# Minibinder design against the S1 motif domain of exoribonuclease 2

The target is the S1 motif domain of exoribonuclease 2 from Xenorhabdus bovienii.

Target sequence: DKTFSAEIVDITRGGLRIRLVDNGAIAFVPGSFLHAVRDELQCSQETGSVLIKGEAVHRLNDIINVRIEEVRMETRNIVARPV

Starting binder: MSAEEFLRLLDKYGLVGKYGRVANVVFNAVMDDPDLTEEELEELFRAAYEEMEREMKKKGVSEEDAREILEMLREDMEYFREDFEEKKRRRAQQ

Backbone model:
Amino acid sequence: DKTFSAEIVDITRGGLRIRLVDNGAIAFVPGSFLHAVRDELQCSQETGSVLIKGEAVHRLNDIINVRIEEVRMETRNIVARPV
Amino acid sequence: MSAEEFLRLLDKYGLVGKYGRVANVVFNAVMDDPDLTEEELEELFRAAYEEMEREMKKKGVSEEDAREILEMLREDMEYFREDFEEKKRRRAQQ
């Protein structure tokens, strides 16, 4: 239930790569955790934006709040969900 | 279904972390491996589905719920394929 601040460092259709502010660790948010309806989710590489139904909801370098769902330090797998 | 509904479905079985990890393996390969081939990508997809099926079996996921989870995994894999194709196109233009 602990919330972490993270900076969005990559935006793709498949999901977000984020960096945790406190320690610099890299984590992943799958696209399906942002929006599950494929035709409504768009990413603009030119503006660094995630759009849902045409409205920008996240931008590159935004600070978002996340909850950590998985940590595998051996493989550098950290999974987060937005909160 | 909404992201909130999907997350509740995964939470029902304690599978949010596992789902994310399975997807993260494919995401990282697409983002970080410039030599990834389409054949290797398809193998990563197959491995992801197999791992998710194994985990759902361990957790006793109902057939209906498993179908919904696998459909969403398929949607994520389609996004990864789109990202893969975009990166391949951009490299060919360099």
């Amino acid at each position: 239930d602990k919330t972490f601040s993270a900076e969005i460092v990559d935006i793709t259709r498949g999901g977000l790569r984020i960096r945790l502010v406190d320690n610099g660790a890299i984590a992943f948010v799958p696209g399906s955790f942002l929006h599950a309806v494929r035709d409504e989710l768009q990413c603009s590489q030119e503006t660094g934006s995630v759009l849902i139904k045409g409205e920008a909801v996240h931008r590159l370098n935004d600070i978002i709040n996340v909850r950590i769902e998985e940590v595998r330090m051996e493989t550098r797998n950290i999974v987060a969900r937005p909160v | 279904m909404s992201a909130e509904e999907f997350l509740r479905l995964l939470d029902k079985y304690g599978l949010v972390g596992k789902y994310g990890r399975v997807a993260n393996v494919v995401f990282n390969a697409v983002m970080d491996d410039p030599d990834l081939t389409e054949e290797e990508l398809e193998e990563l997809f197959r491995a992801a589905y197999e791992e998710m099926e194994r985990e759902m079996k361990k957790k006793g996921v109902s057939e209906e719920d498993a179908r919904e989870i696998l459909e969403m995994l398929r949607e994520d894999m389609e996004y990864f394929r789109e990202d893969f194709e975009e990166k391949k196109r951009r490299r060919a233009q360099q």

All structures and effects described here come from computation, not from experiment.

## A3->W + G17->Y

Binder A3 rests against target F33 and L34, while G17 grazes target E69, E70 and V79. What happens when both become aromatic?

Predicted affinity decreases sharply. W3 additionally reaches target P82, and Y17 hydrogen-bonds to the target's N77 backbone, but binder R21 leaves target R72. The rings may crowd the interface despite their added contacts.

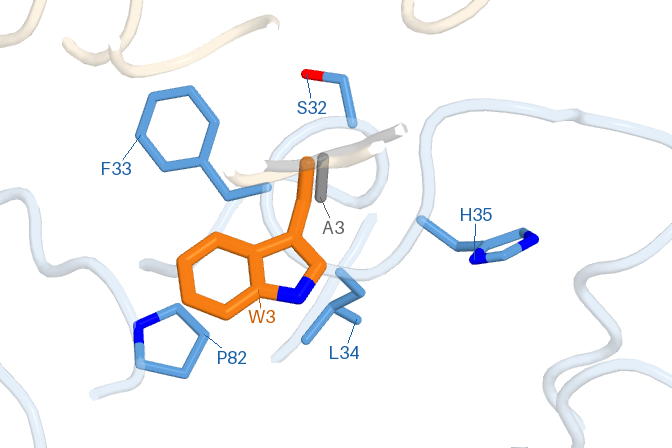
A3->W near target F33, L34 and P82, with the old side chain gray, the new one orange and target residues blue. The close-ups each come from a single predicted structure, whose polar contacts are dashed; the description keeps to bonds found in a majority of the models.

## L10->D + G20->D

Binder L10 touches target F33, and G20 skims target F28, P30, F33 and V79. How do aspartates fare here?

The design falls far behind in the prediction, with no reliable binding mode. Burying charges against this nonpolar patch probably costs too much desolvation.

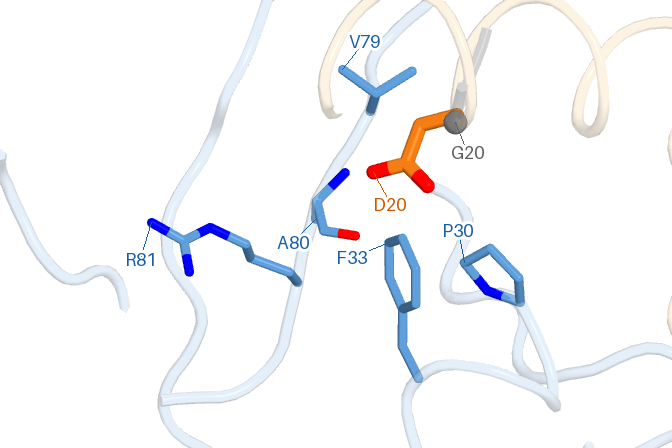
G20->D near target P30, F33 and V79.

## D32->I + Y79->E

Binder D32 forms a salt bridge with target R17. Y79 lies against target R13, G14, R38 and L41 and hydrogen-bonds to the R38 backbone. What does replacing both do?

It is expected to reduce affinity greatly. E79 pairs with target R13 but gives up tyrosine's other contacts, and I32 cannot keep the R17 bridge. Either loss could be responsible.

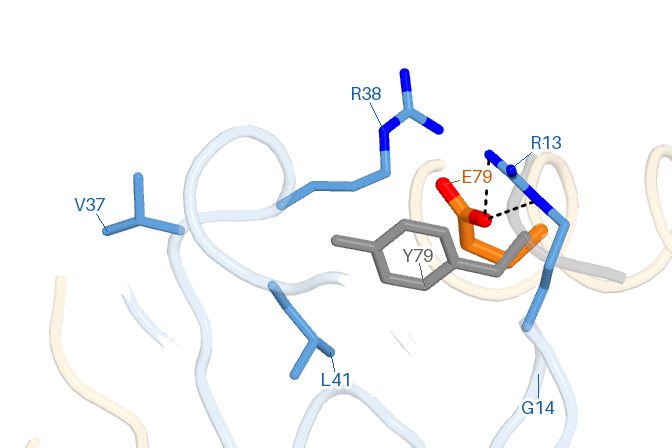
Y79->E near target R13, R38 and L41.

## V16->H + A23->W

Binder V16 contacts target F33 and E69, and A23 meets target F28. What is the effect of rings at these helix 2 positions?

Predicted affinity decreases. W23 gains no new partner, while H16 and binder F6 lose target F33. The extra bulk may disturb the fit around the target's phenylalanines.

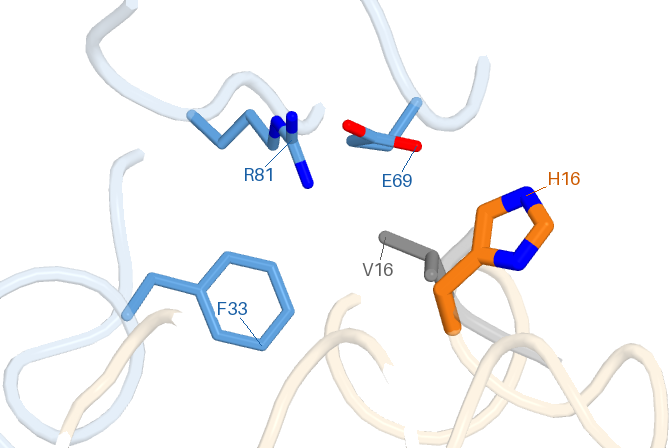
V16->H near target F33 and E69.

## D11->E + Y19->L

Binder D11 pairs with target R81 close to the like-charged E69, and Y19 touches target F33. How do a longer acid and a leucine compare?

Predicted affinity is essentially unchanged, so the parent stays. E11 bridges target R67 and R81, and L19 still meets F33. Each replacement apparently preserves the chemistry that matters.

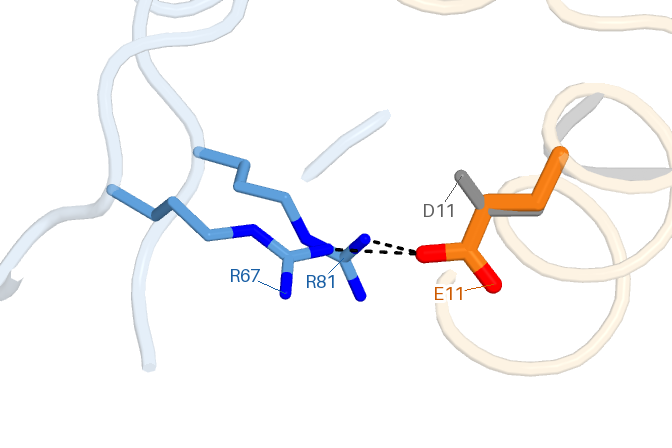
D11->E with target R67 and R81.

## F6->Y + E43->A

Binder F6 sits against target S32 and F33, whereas E43 has no lasting target contact. What follows from adding a hydroxyl to the former and trimming the latter?

This design comes out behind in the prediction. Y6 moves to target A36, and binder L10 loses F33. Poorer coverage of F33 is a plausible cause, though an indirect effect of A43 remains possible.

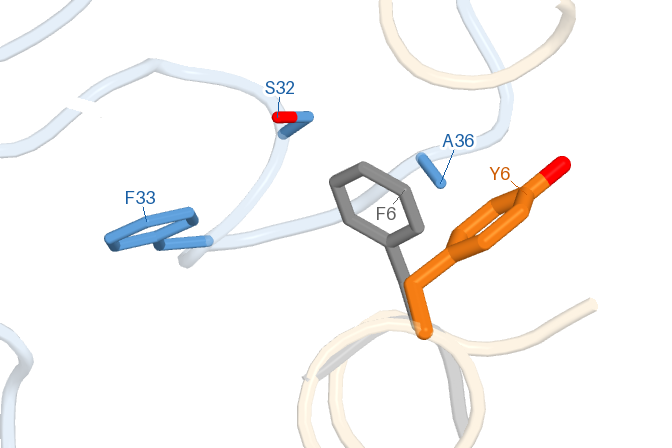
F6->Y near target S32, F33 and A36.

## E55->I + Y79->N

Binder E55 makes no stable target contact, while Y79 spans target R13, G14, R38 and L41. How does the design respond to isoleucine and asparagine?

Predicted affinity increases, and this design becomes the parent. N79 touches target R13 and hydrogen-bonds to R38. A short polar side chain may suit these arginines better than a ring, although I55, still away from the target, could contribute through the binder's fold.

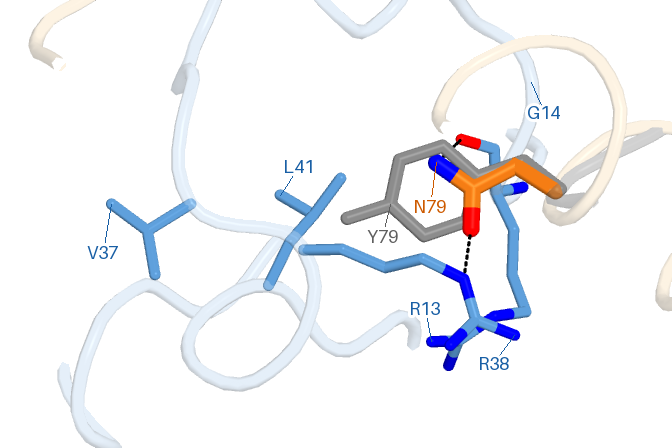
Y79->N near target R13 and R38.

## S2->Y + N79->D

Binder S2 brushes target A36, and N79 lies between target R13 and R38. What do a ring near the terminus and a charge at 79 bring?

The prediction is about level, and the parent is kept. Y2 meets target H35 and V37, and D79 forms salt bridges with R13 and R38. These contacts yield no net gain, but a short acid seems tolerated at 79.

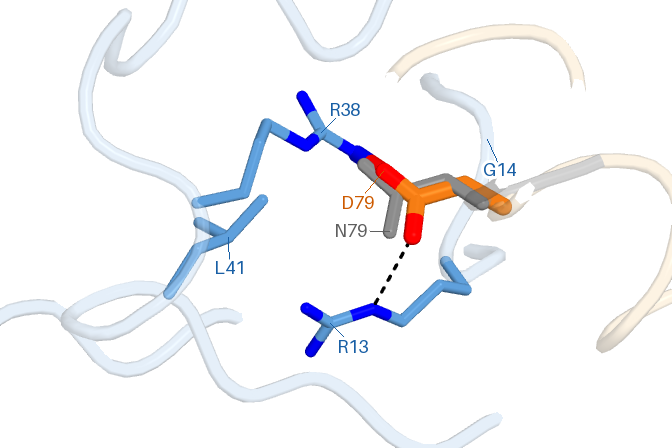
N79->D near target R13 and R38.

## F6->I + D76->Y

Binder F6 covers target S32 and F33, and D76 hydrogen-bonds to the side chain and backbone of S32. What happens with isoleucine and tyrosine in their places?

The pair is expected to reduce affinity. Y76 bonds instead to the target backbone at G14 and G31, I6 misses F33, and binder F80 loses target F28. The new bonds probably cannot repay the lost aromatic packing and S32 hydrogen bonds.

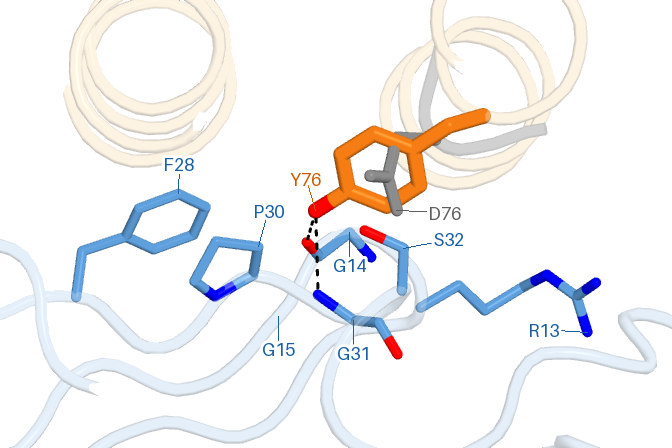
D76->Y near target G14, P30, G31 and S32.

## D76->G + D83->V

Binder D76 holds target S32, while D83 hydrogen-bonds to target T12 and the backbone of R13 and G14. What results when helix 4 gives up both carboxylates?

Predicted affinity drops steeply. Neither new residue keeps a stable target contact, and the binder shifts position. The aspartates likely anchor this helix, though their separate contributions are unresolved.

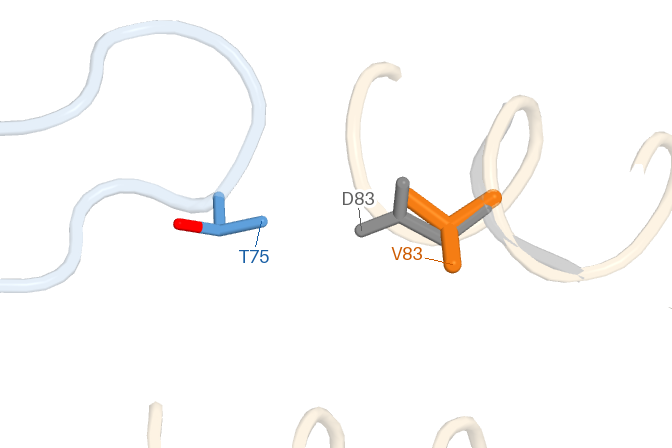
D83->V near target T75, with the old binder overlaid on the new pose.

## Y19->R + A23->H

Binder Y19 leans on target F33, and A23 on target F28. How do more polar side chains perform?

They come out behind in the prediction. R19 leaves the target, H23 adds target P30, and binder D76 loses its bond to the S32 backbone. Given the earlier leucine and tryptophan, 19 probably needs a hydrophobic surface and 23 a small side chain.

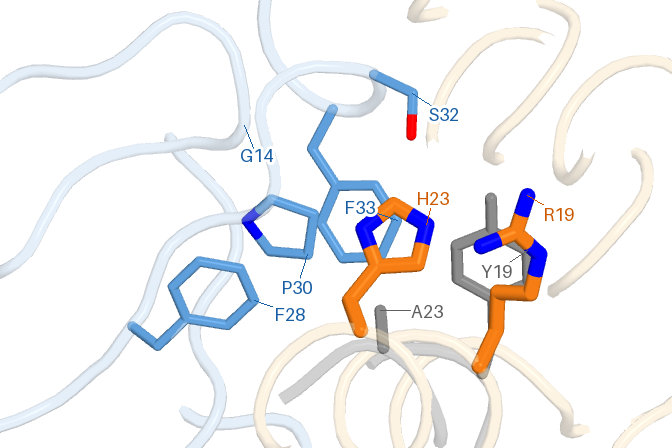
Y19->R + A23->H near target F28, P30 and F33.

## M1->I + E82->Q

Binder M1 only skirts target A36 and V37, while E82 forms salt bridges with target R13 and R38. What comes of changing the first residue and neutralizing this acid?

Predicted affinity holds roughly steady, leaving the parent in place. I1 remains peripheral, Q82 hydrogen-bonds to target R13, and binder D83 gains a salt bridge to R13, perhaps compensating for the missing charge.

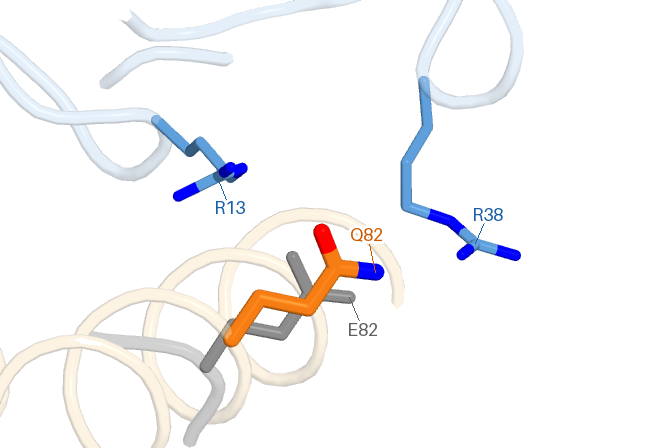
E82->Q with target R13 and R38.

## N24->Q + E82->D

Binder N24 touches target F28 and hydrogen-bonds to target N77, and E82 bridges target R13 and R38. What if the amide lengthens and the acid shortens?

The combination is expected to enhance affinity and becomes the parent. Q24 reaches the target's I78 backbone, binder N28 gains a hydrogen bond to N77, and D82 retains its salt bridges. Better hydrogen bonding along this target strand may explain the gain, but neither replacement is tested alone.

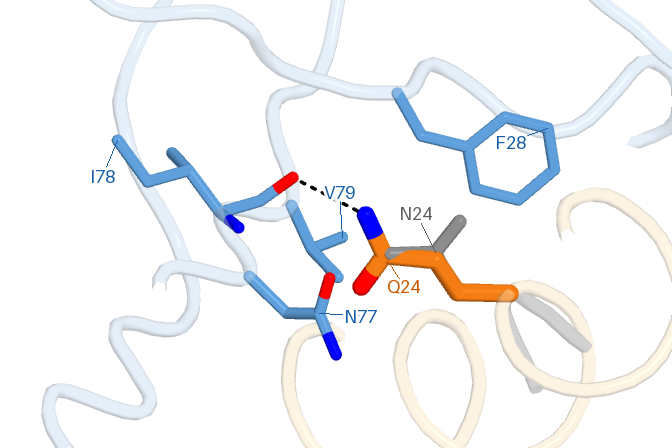
N24->Q near target F28, N77 and I78.

## D11->G + D32->E

Binder D11 pairs with target R81, and D32 with target R17. How does removing one acid and extending the other turn out?

Predicted affinity decreases. G11 loses the target, and although E32 keeps its bridge, binder N28 no longer bonds to R17. The missing R81 pairing, glycine's weak helix propensity or the rearrangement around R17 could each contribute.

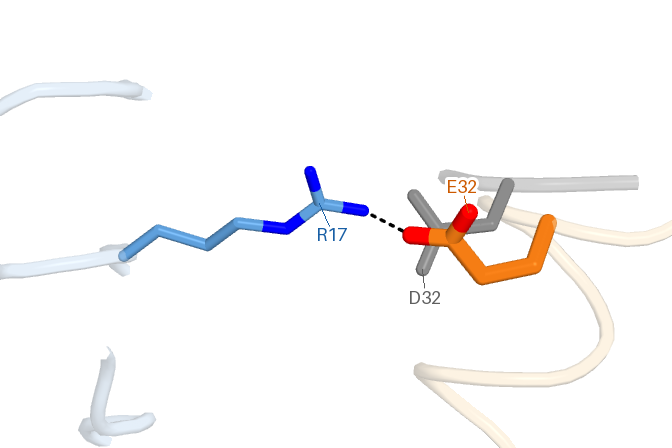
D32->E with target R17.

## V16->A + G17->Y

Binder V16 meets target F33 and E69, while G17 hardly reaches target E69, E70 and V79. What does moving bulk from 16 to 17 do?

The design comes out behind in the prediction. A16 loses F33. Y17 again bonds to the target's N77 backbone, but binder R21 loses its salt bridge to E70 and its contact with R72. R21 is disturbed in both Y17 trials, suggesting that the ring displaces it.

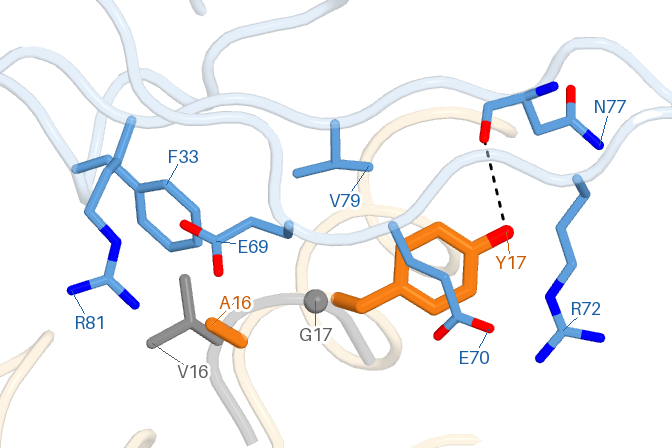
V16->A + G17->Y near target F33, E70, R72 and N77.

## F27->Y + D82->N

Binder F27 lies against target R17 and F28, and D82 bridges target R13 and R38. What effect do a hydroxyl and an amide have?

They are expected to reduce affinity. Y27 keeps the same partners, but N82 loses the salt bridges and binder N79 its hydrogen bond to R13. Since glutamine was tolerated at 82, charge alone is an unlikely explanation. Asparagine may be too short to bond with R13, or Y27 may fit less well.

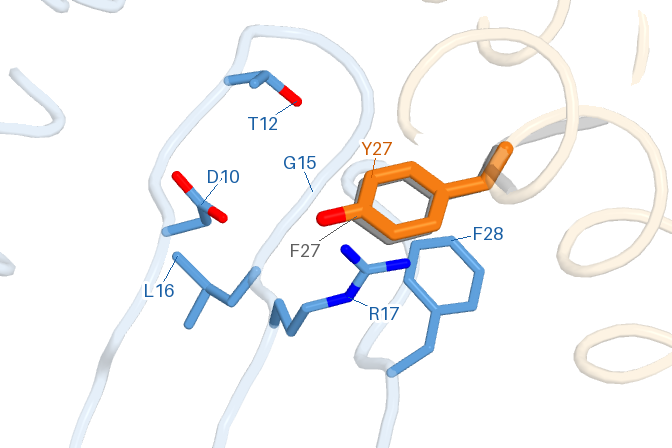
F27->Y near target T12, R17 and F28.

## The overall best design

The best design carries E55->I + Y79->N + N24->Q + E82->D and comes out ahead of the start in the prediction, with a confidently modelled interface.

Final binder: MSAEEFLRLLDKYGLVGKYGRVAQVVFNAVMDDPDLTEEELEELFRAAYEEMERIMKKKGVSEEDAREILEMLREDMENFRDDFEEKKRRRAQQ

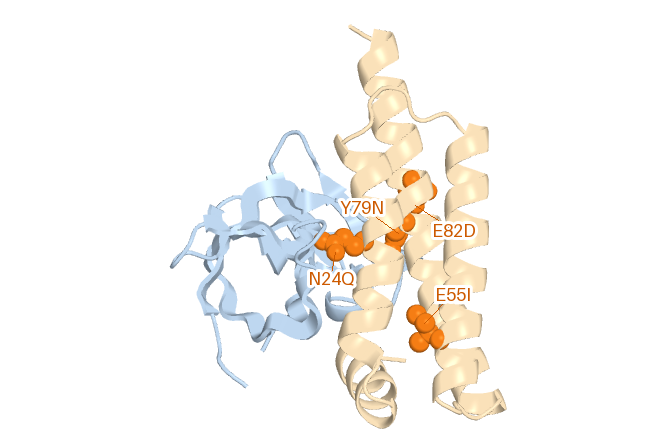
The final complex, with the target pale blue, the binder pale orange and side chains differing from the start as orange spheres.

## What this target wants

Because replacements come in pairs, preferences at single positions are inferences. The predictions favor hydrophobic coverage of target F33 by binder A3, F6, L7, L10, V16 and Y19 (or leucine), and of target F28 by A23, F27 and F80.

Around this core, they favor acids at binder 11 and 32 facing target R81 and R17, aspartates at 76 and 83 for target S32 and T12 to G14, and glutamine at 24 reaching the I78 backbone. Target R13 and R38 are best met by asparagine or aspartate at 79 and aspartate at 82.

The predictions argue against bulk at binder 3, 17 and 23, charge at 10, 19 and 20, and replacements that uncover target F33 or remove the anchoring aspartates.